An arginine ends the chain of large ribosomal subunit protein eL18 from a Candidatus Bathyarchaeota archaeon, placing a positive charge just beyond a short hydrophobic strand. That strand, with neighbouring helices and loops rich in lysine and arginine, forms the site for a 91-residue minibinder. All structures and binding effects described here are predicted by computation, and none is measured at the bench.

Target sequence: MRRTGPTNIYTRKLIDLLKKKYRKCGAKIWKITADLLEYPRRKRIEVNVGKISRIYDNLKIKPKILVVPGVVLGHGDIKNPVIVAALKFTKKAKEKIESSGGRCLSLYDAVEINPDGSNTIILR

Starting binder: QNVIEIIEAIEEDEDAEIEGILIVDIDDEEYYLYLYVTITKGGEEYALILRLLARDDGEIISVEAYVNRSDDDFSAMRDLAEEDANAALNQ

Modelled complex:
Amino acid sequence: MRRTGPTNIYTRKLIDLLKKKYRKCGAKIWKITADLLEYPRRKRIEVNVGKISRIYDNLKIKPKILVVPGVVLGHGDIKNPVIVAALKFTKKAKEKIESSGGRCLSLYDAVEINPDGSNTIILR
Amino acid sequence: QNVIEIIEAIEEDEDAEIEGILIVDIDDEEYYLYLYVTITKGGEEYALILRLLARDDGEIISVEAYVNRSDDDFSAMRDLAEEDANAALNQ
Repeated sequence: MRRTGPTNIYTRKLIDLLKKKYRKCGAKIWKITADLLEYPRRKRIEVNVGKISRIYDNLKIKPKILVVPGVVLGHGDIKNPVIVAALKFTKKAKEKIESSGGRCLSLYDAVEINPDGSNTIILR
Repeated sequence: QNVIEIIEAIEEDEDAEIEGILIVDIDDEEYYLYLYVTITKGGEEYALILRLLARDDGEIISVEAYVNRSDDDFSAMRDLAEEDANAALNQ
């Protein structure tokens, strides 16, 4: 009962990696992502696939990767093959994203694939 | 004031929701941060774009705000933000 959230050791290592990559490559998006993960809040950062789909569909220029500094949940529908990077995905979220031809990445994977942060948007 | 503090303040506002954050690097010292925000007032939803010019440490130098009260202004700023991000990354 005295355990808090899942933001402890794994999230700290991720934050350190993001800041290190920012210092190395200069991409501000990874610093902002790290800062958003580092400052815990009362309200957890949770984004449903439905919101991901809505935001993606409404963008004129489609991002290469959508970054969620939190958890992706499975409510709603997604039709386009979207590459999403997040701290965690629920089973339902992963199933929906992948069945639409998209990809579910860890934030570490996103930095490896896109170290300069090009064509990326952060969802909250 | 700092960009993270602004993001946190908007998230604490029950009448506001951040839809997305776009970062456009200018150089080693400055960047633009665009906040796409939905606000609810009197039962109606409005779209807001905040364009923040920030120093590398997140200190805000300037703020521009565009509210979807005129489709031209809002759509133009959204398009410019996306084009700026695309152009900066292709250099």

Initially, binder Ile21 pairs its backbone with target Ile122, the binder's first helix lies against target Asp35, Leu36 and Tyr39, and its acidic side chains meet target Lys28, Arg41, Lys51, Arg54, Lys60 and the terminal Arg124. Each candidate mutates the working design, meaning the best binder so far, and the target never changes.

The first candidate has valine in place of Ile4, a first-helix residue resting on target Asp35 and Tyr39. It is predicted to bind worse and is set aside. No reliable pose emerges, but valine, one carbon smaller, may fill this surface less well.

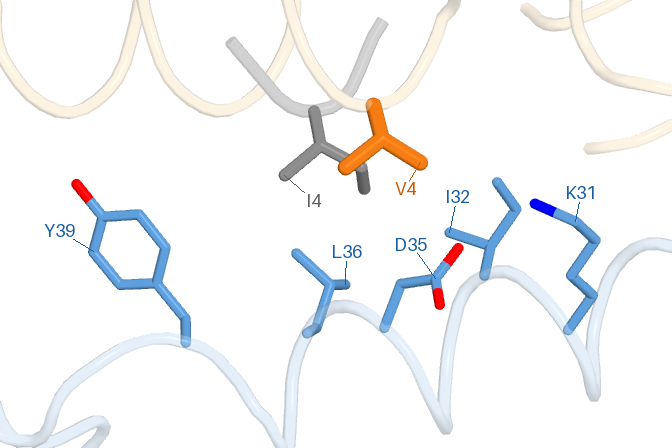
Valine (orange) in place of Ile4 (gray), with target residues including Asp35 and Tyr39 in blue. Here and below, any dashes link polar atoms that lie close in one sampled model; some don't hold up in repeat predictions, and the text doesn't count them.

Leucine in place of Glu30 alters a second-strand position with no lasting target contact. The predicted effect is strongly positive, and this becomes the working design. Leu30 makes no lasting contact either, although binder Phe74 and Ser75 now meet target Lys60's neighbourhood, touching Leu59 and Lys60 respectively. Local contacts do not explain the gain; leucine may stabilise the strand or ease crowding among the binder's negative charges.

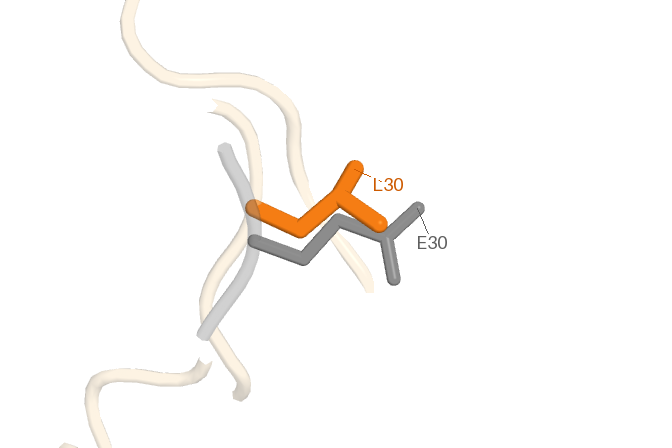
Leucine in place of Glu30, with no target residue near enough to draw.

The next candidate combines tryptophan in place of Glu8, tyrosine in place of Glu19 and glutamine in place of Glu82. First-helix Glu8 touches target Tyr39 and forms salt bridges with target Arg41 and Arg124, first-strand Glu19 pairs with target Arg54, and second-helix Glu82 grazes target Ile61. Predicted binding is far worse, with no dependable pose. Removing three acids plausibly spoils the match to this basic surface.

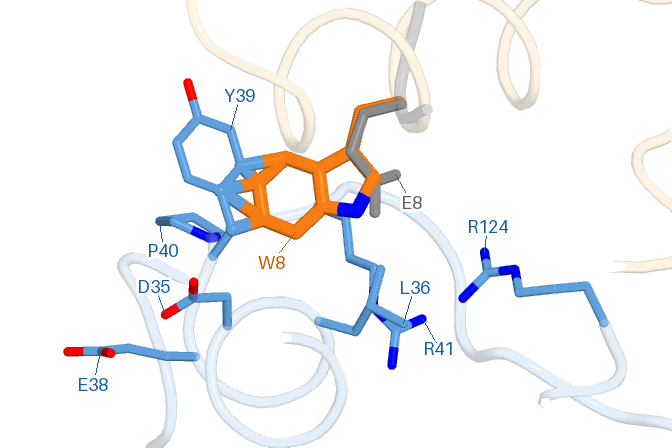
Tryptophan in place of Glu8, near target Tyr39, Arg41 and Arg124.

Aspartate in place of Glu5, leucine in place of Arg78 and glutamate in place of Asn86 all fall in helices. Only Arg78 has a persistent contact, a hydrogen bond to target Asn119. The predicted effect is strongly negative, and the binder's placement is uncertain. Leucine cannot supply that bond, though the other mutations may contribute.

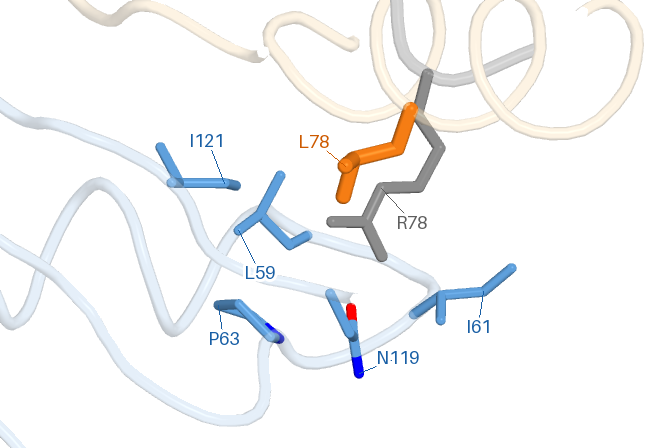
Leucine in place of Arg78, near target Leu59, Ile61 and Asn119.

Leucine in place of Arg78 recurs with methionine in place of Ile4 and serine in place of Asp73. In the working design, Ile4 nestles among target Ile32, Asp35, Leu36 and Tyr39, while second-helix Asp73 has no regular partner. This candidate is predicted to bind far worse and yields no trustworthy pose, perhaps because contacts on both helices are disturbed.

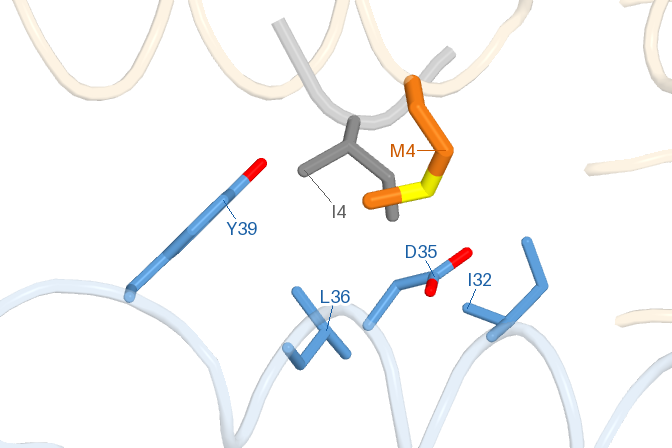
Methionine in place of Ile4, beside target Ile32, Asp35, Leu36 and Tyr39.

Alanine in place of Glu8, the partner of target Arg41 and Arg124, comes with glycine in place of Asp56, a loop residue skimming target Tyr22, Lys28 and Lys31. The predicted effect is negative. Ala8 still touches target Tyr39 and the Gly56 backbone bonds to target Tyr22, but the salt bridges vanish, as do contacts from binder Asp25 and Ser75. Lost charge pairing is a likely contributor.

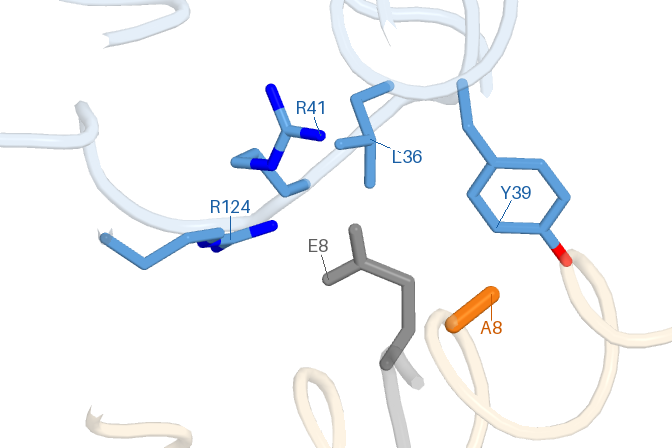
Alanine in place of Glu8, with target Tyr39, Arg41 and Arg124.

Another candidate carries just methionine in place of Ile4 and leucine in place of Arg78, changing the residues that meet the target's Ile32 patch and Asn119. It is predicted to bind far worse, so the earlier serine is not needed for a large loss. Met4 retains only target Asp35, and Leu78 settles on target Leu59. The first strand gains contacts with target Arg124 but loses target Lys51, and Glu8 loses its bridge to target Arg124, suggesting a broadly disturbed fit.

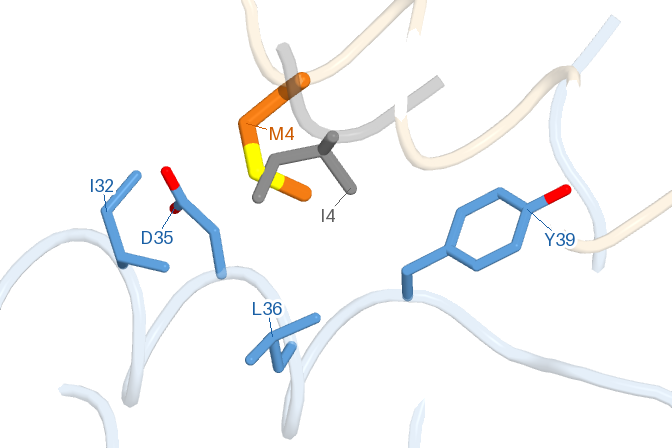
Methionine in place of Ile4, shown with target Ile32, Asp35, Leu36 and Tyr39.

Aspartate in place of Glu11 is tested with aspartate in place of Tyr31 and isoleucine in place of Leu33. First-helix Glu11 leans on target Arg124, while second-strand Tyr31 and Leu33 cover target Lys28 and Ile32 respectively. The predicted effect is strongly negative. Without a credible pose, lost packing from the second strand is only one possible cause.

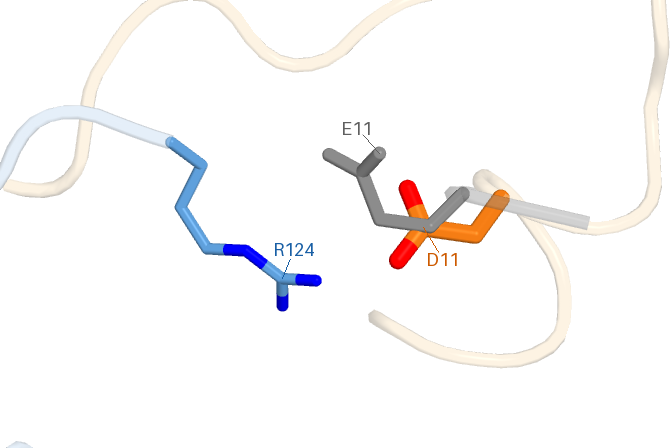
Aspartate in place of Glu11, overlaid on the earlier design's pose beside target Arg124.

Glutamate in place of Tyr31 changes only the ring lying against target Lys28. The candidate is predicted to bind far worse and cannot be placed reliably. An acid might seem a natural partner for lysine, but the result suggests that packing along the lysine's hydrocarbon stem, or tyrosine's support of the strand, matters more.

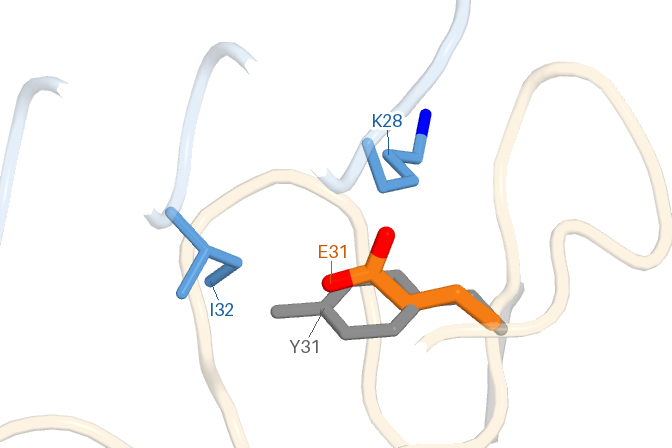
Glutamate in place of Tyr31, overlaid on the earlier design's pose near target Lys28 and Ile32.

Alanine in place of Glu11, which rests on target Arg124, accompanies aspartate in place of Glu17, the first-strand salt-bridge partner of target Lys51. The predicted effect is positive, and both mutations join Leu30 in the working design. Ala11 keeps its contact, Asp17 has no lasting partner, and binder Ile18 replaces Ile21 against target Arg124. A small neutral residue at position 11 may suit the arginine's surroundings, but neither mutation is isolated.

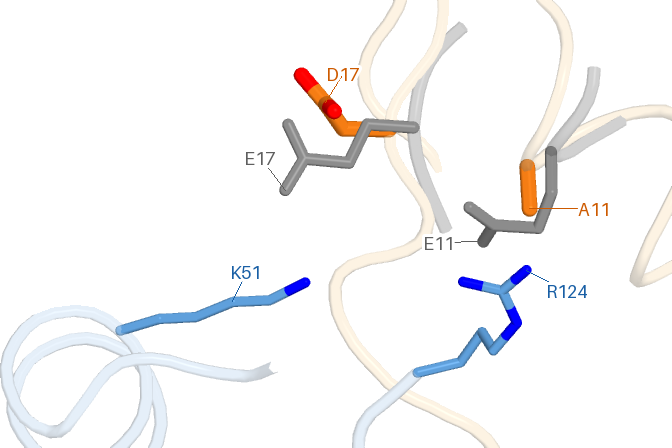
Alanine in place of Glu11 and aspartate in place of Glu17, with target Lys51 and Arg124.

Glutamate in place of Asp28 lengthens a binder loop residue that just reaches target Lys28. Binding is predicted to be worse. The contact stays marginal, while binder Asp25 gains a salt bridge to target Lys28 and the binder's Asp56 backbone bonds to target Lys31. These gains leave the decline unexplained.

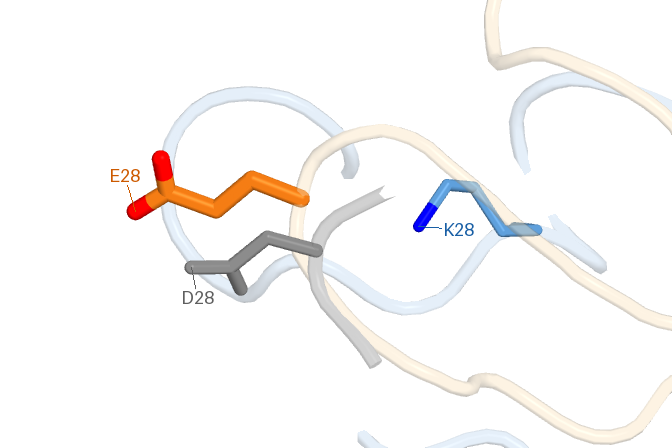
Glutamate in place of binder Asp28, near target Lys28.

The following candidate has asparagine in place of Glu12, glutamate in place of Asp17 and alanine in place of Gly20. The first two old residues lack steady contacts, and first-strand Gly20 lightly brushes target Ile121, Ile122 and Leu123. It is predicted to bind better and becomes the working design. Restored Glu17 bridges target Lys51 and Arg54, and Ala20 grazes target Ile55, Ile121 and Ile122. Binder Asp79 and Glu82 also engage target Lys60 and Ile61 respectively. Glutamate's reach and alanine's stiffer backbone could both help, though their shares are unknown.

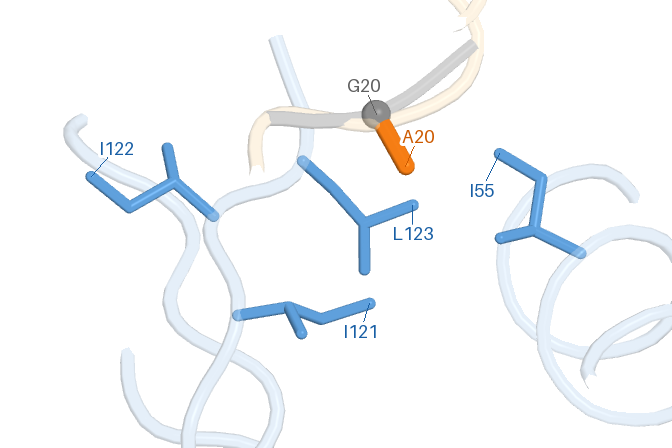
Alanine in place of Gly20, facing target Ile55, Ile121, Ile122 and Leu123.

Glutamine in place of Glu8 is combined with valine in place of Ile18 and valine in place of Ala87. Glu8 pairs with target Arg41 and Arg124, Ile18 touches the latter and bonds through its backbone to target Lys51, and loop residue Ala87 has no regular contact. The predicted effect is strongly negative. Gln8 keeps only target Tyr39, and Val18 scarcely reaches its former partners. Lost charge and looser packing around target Arg124 probably act together.

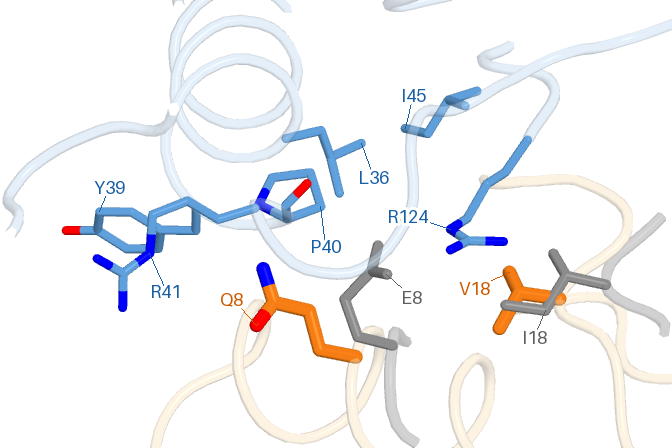
Glutamine in place of Glu8 and valine in place of Ile18, near target Tyr39, Arg41 and Arg124.

Phenylalanine in place of Leu22, glutamine in place of Asp56 and glutamate in place of Leu89 alter, respectively, strand packing on target Ile121, a hydrogen bond to target Tyr22 and a faint loop contact with target Ser118. This candidate is predicted to bind worse. Phe22 adds target Leu59, Gln56 adds a backbone bond to target Lys28, and Glu89 bonds to target Asn119. Binder Tyr31, however, leaves target Ile32, a loss that may outweigh the additions.

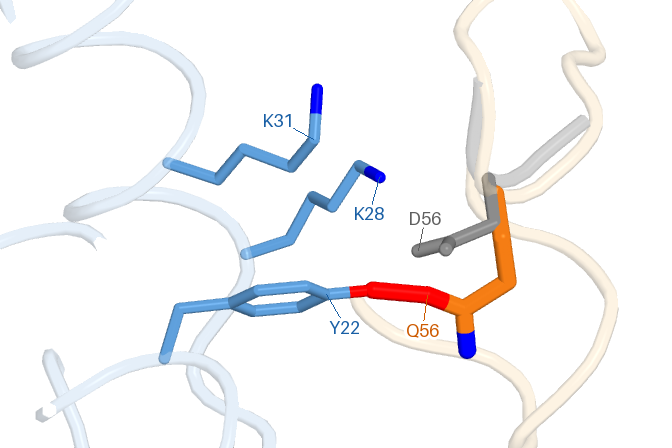
Glutamine in place of Asp56, beside target Tyr22, Lys28 and Lys31.

Serine in place of Glu8 comes with arginine in place of Ala11 and phenylalanine in place of Leu33. Glu8 bridges target Arg41 and Arg124, Ala11 grazes the latter, and Leu33 covers target Ile32. The predicted effect is strongly negative, with no convincing pose. Removing an acid and adding a base beside two target arginines may create repulsion.

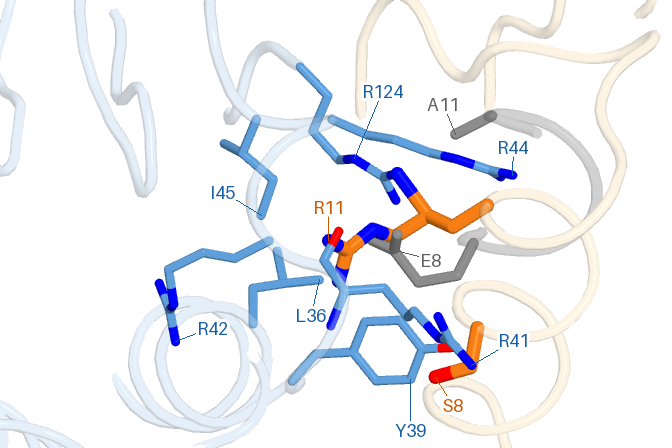
Arginine in place of Ala11 and serine in place of Glu8, near target Tyr39, Arg41 and Arg124.

Methionine in place of Ile4, on the target patch running from Ile32 to Tyr39, is now paired with phenylalanine in place of Leu53, a third-strand residue without steady target contact. Predicted binding is worse. Met4 holds only target Asp35 and Leu36, and other losses include Glu8's bridge to target Arg124. Flexible methionine may fit less snugly than branched isoleucine, although Phe53 could also matter.

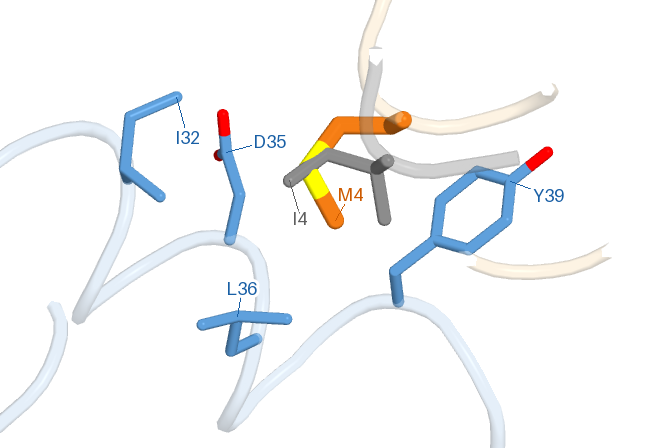
Methionine in place of Ile4, against target Ile32, Asp35, Leu36 and Tyr39.

Valine in place of Ile7, leucine in place of Glu19 and tyrosine in place of Ile23 are tried together. Ile7 skims target Leu36 and Arg124, Glu19 meets target Arg54 and Ile55, and Ile23 lies on target Lys28 and Ile29. The candidate is predicted to bind far worse. Val7 remains peripheral and Tyr23 adds target Ile32, but Leu19 disengages and binder Glu17 loses target Lys51. Weaker charge pairing along the first strand is a plausible cause.

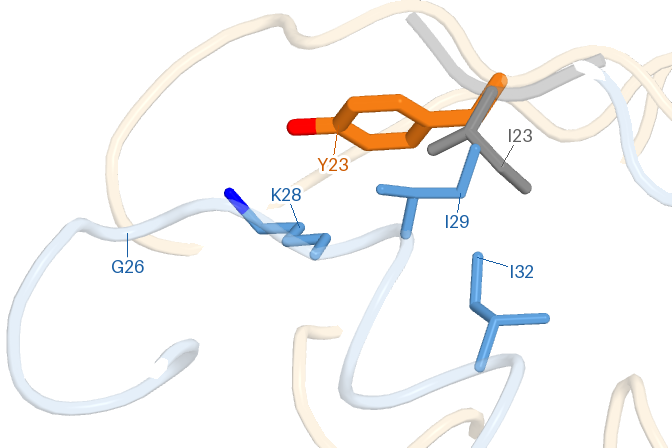
Tyrosine in place of Ile23, beside target Lys28, Ile29 and Ile32.

Aspartate in place of Ala11 puts an acid where a methyl group lightly touches target Arg124. The predicted effect is negative. Asp11 forms salt bridges with target Arg41 and Arg124, but the binder shifts: Glu8 loses target Arg41, and Ile4 loses target Ile32 and Leu36. The new acid appears to compete with Glu8 and draw the helix off its hydrophobic seat.

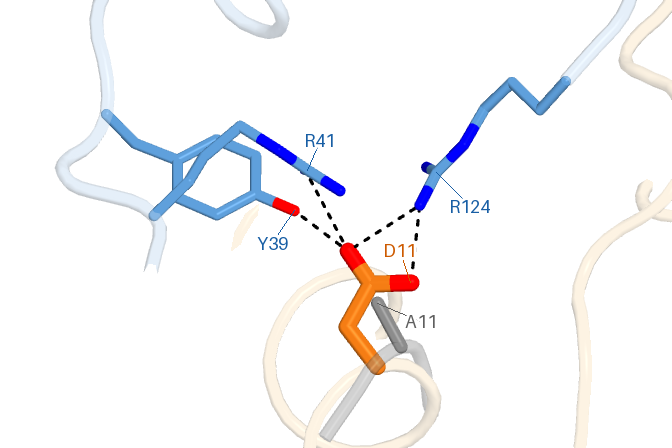
Aspartate in place of Ala11, with the old binder overlaid on the new pose near target Tyr39, Arg41 and Arg124.

The best design overall has alanine in place of Glu11, asparagine in place of Glu12, alanine in place of Gly20 and leucine in place of Glu30. It is predicted to bind far better than the start, with a confidently modelled interface.

Final binder: QNVIEIIEAIANDEDAEIEAILIVDIDDELYYLYLYVTITKGGEEYALILRLLARDDGEIISVEAYVNRSDDDFSAMRDLAEEDANAALNQ

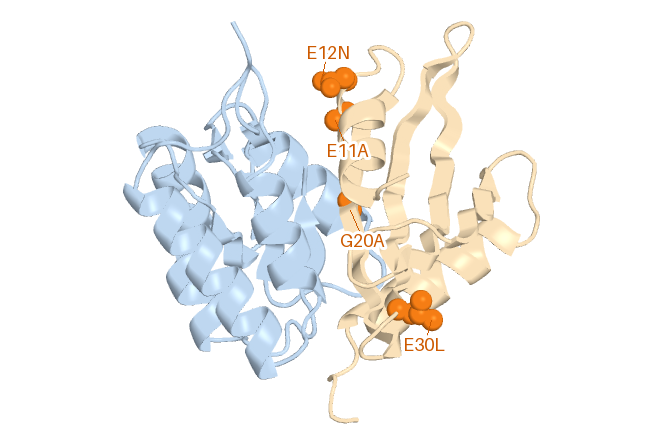
The whole final complex, with the target pale blue, the binder pale orange and side chains that differ from the start as orange spheres.

The predictions favor a binder whose first strand pairs with target Ile122 through Ile21, with nonpolar packing nearby. Isoleucine is preferred at binder position 4, against target Ile32, Leu36 and Tyr39, and tyrosine at position 31, over target Lys28 and Ile32. Binder Ile18, Leu22, Ile23 and Leu33 extend this surface. Glutamates at positions 8, 17 and 19 match target Arg41, Arg124, Lys51 and Arg54, while binder Asp79 and Glu82 engage the target's Lys60 loop. Small neutral residues suit positions 11 and 20, and leucine is favored over glutamate at position 30, outside the interface.

The models disfavor removing the acid at position 8 or 19, adding charge at position 11 or 31, and putting leucine at position 78, although much of this evidence comes from combined mutations. They also discourage adding contacts at the expense of existing packing, since even new salt bridges can accompany weaker predicted binding.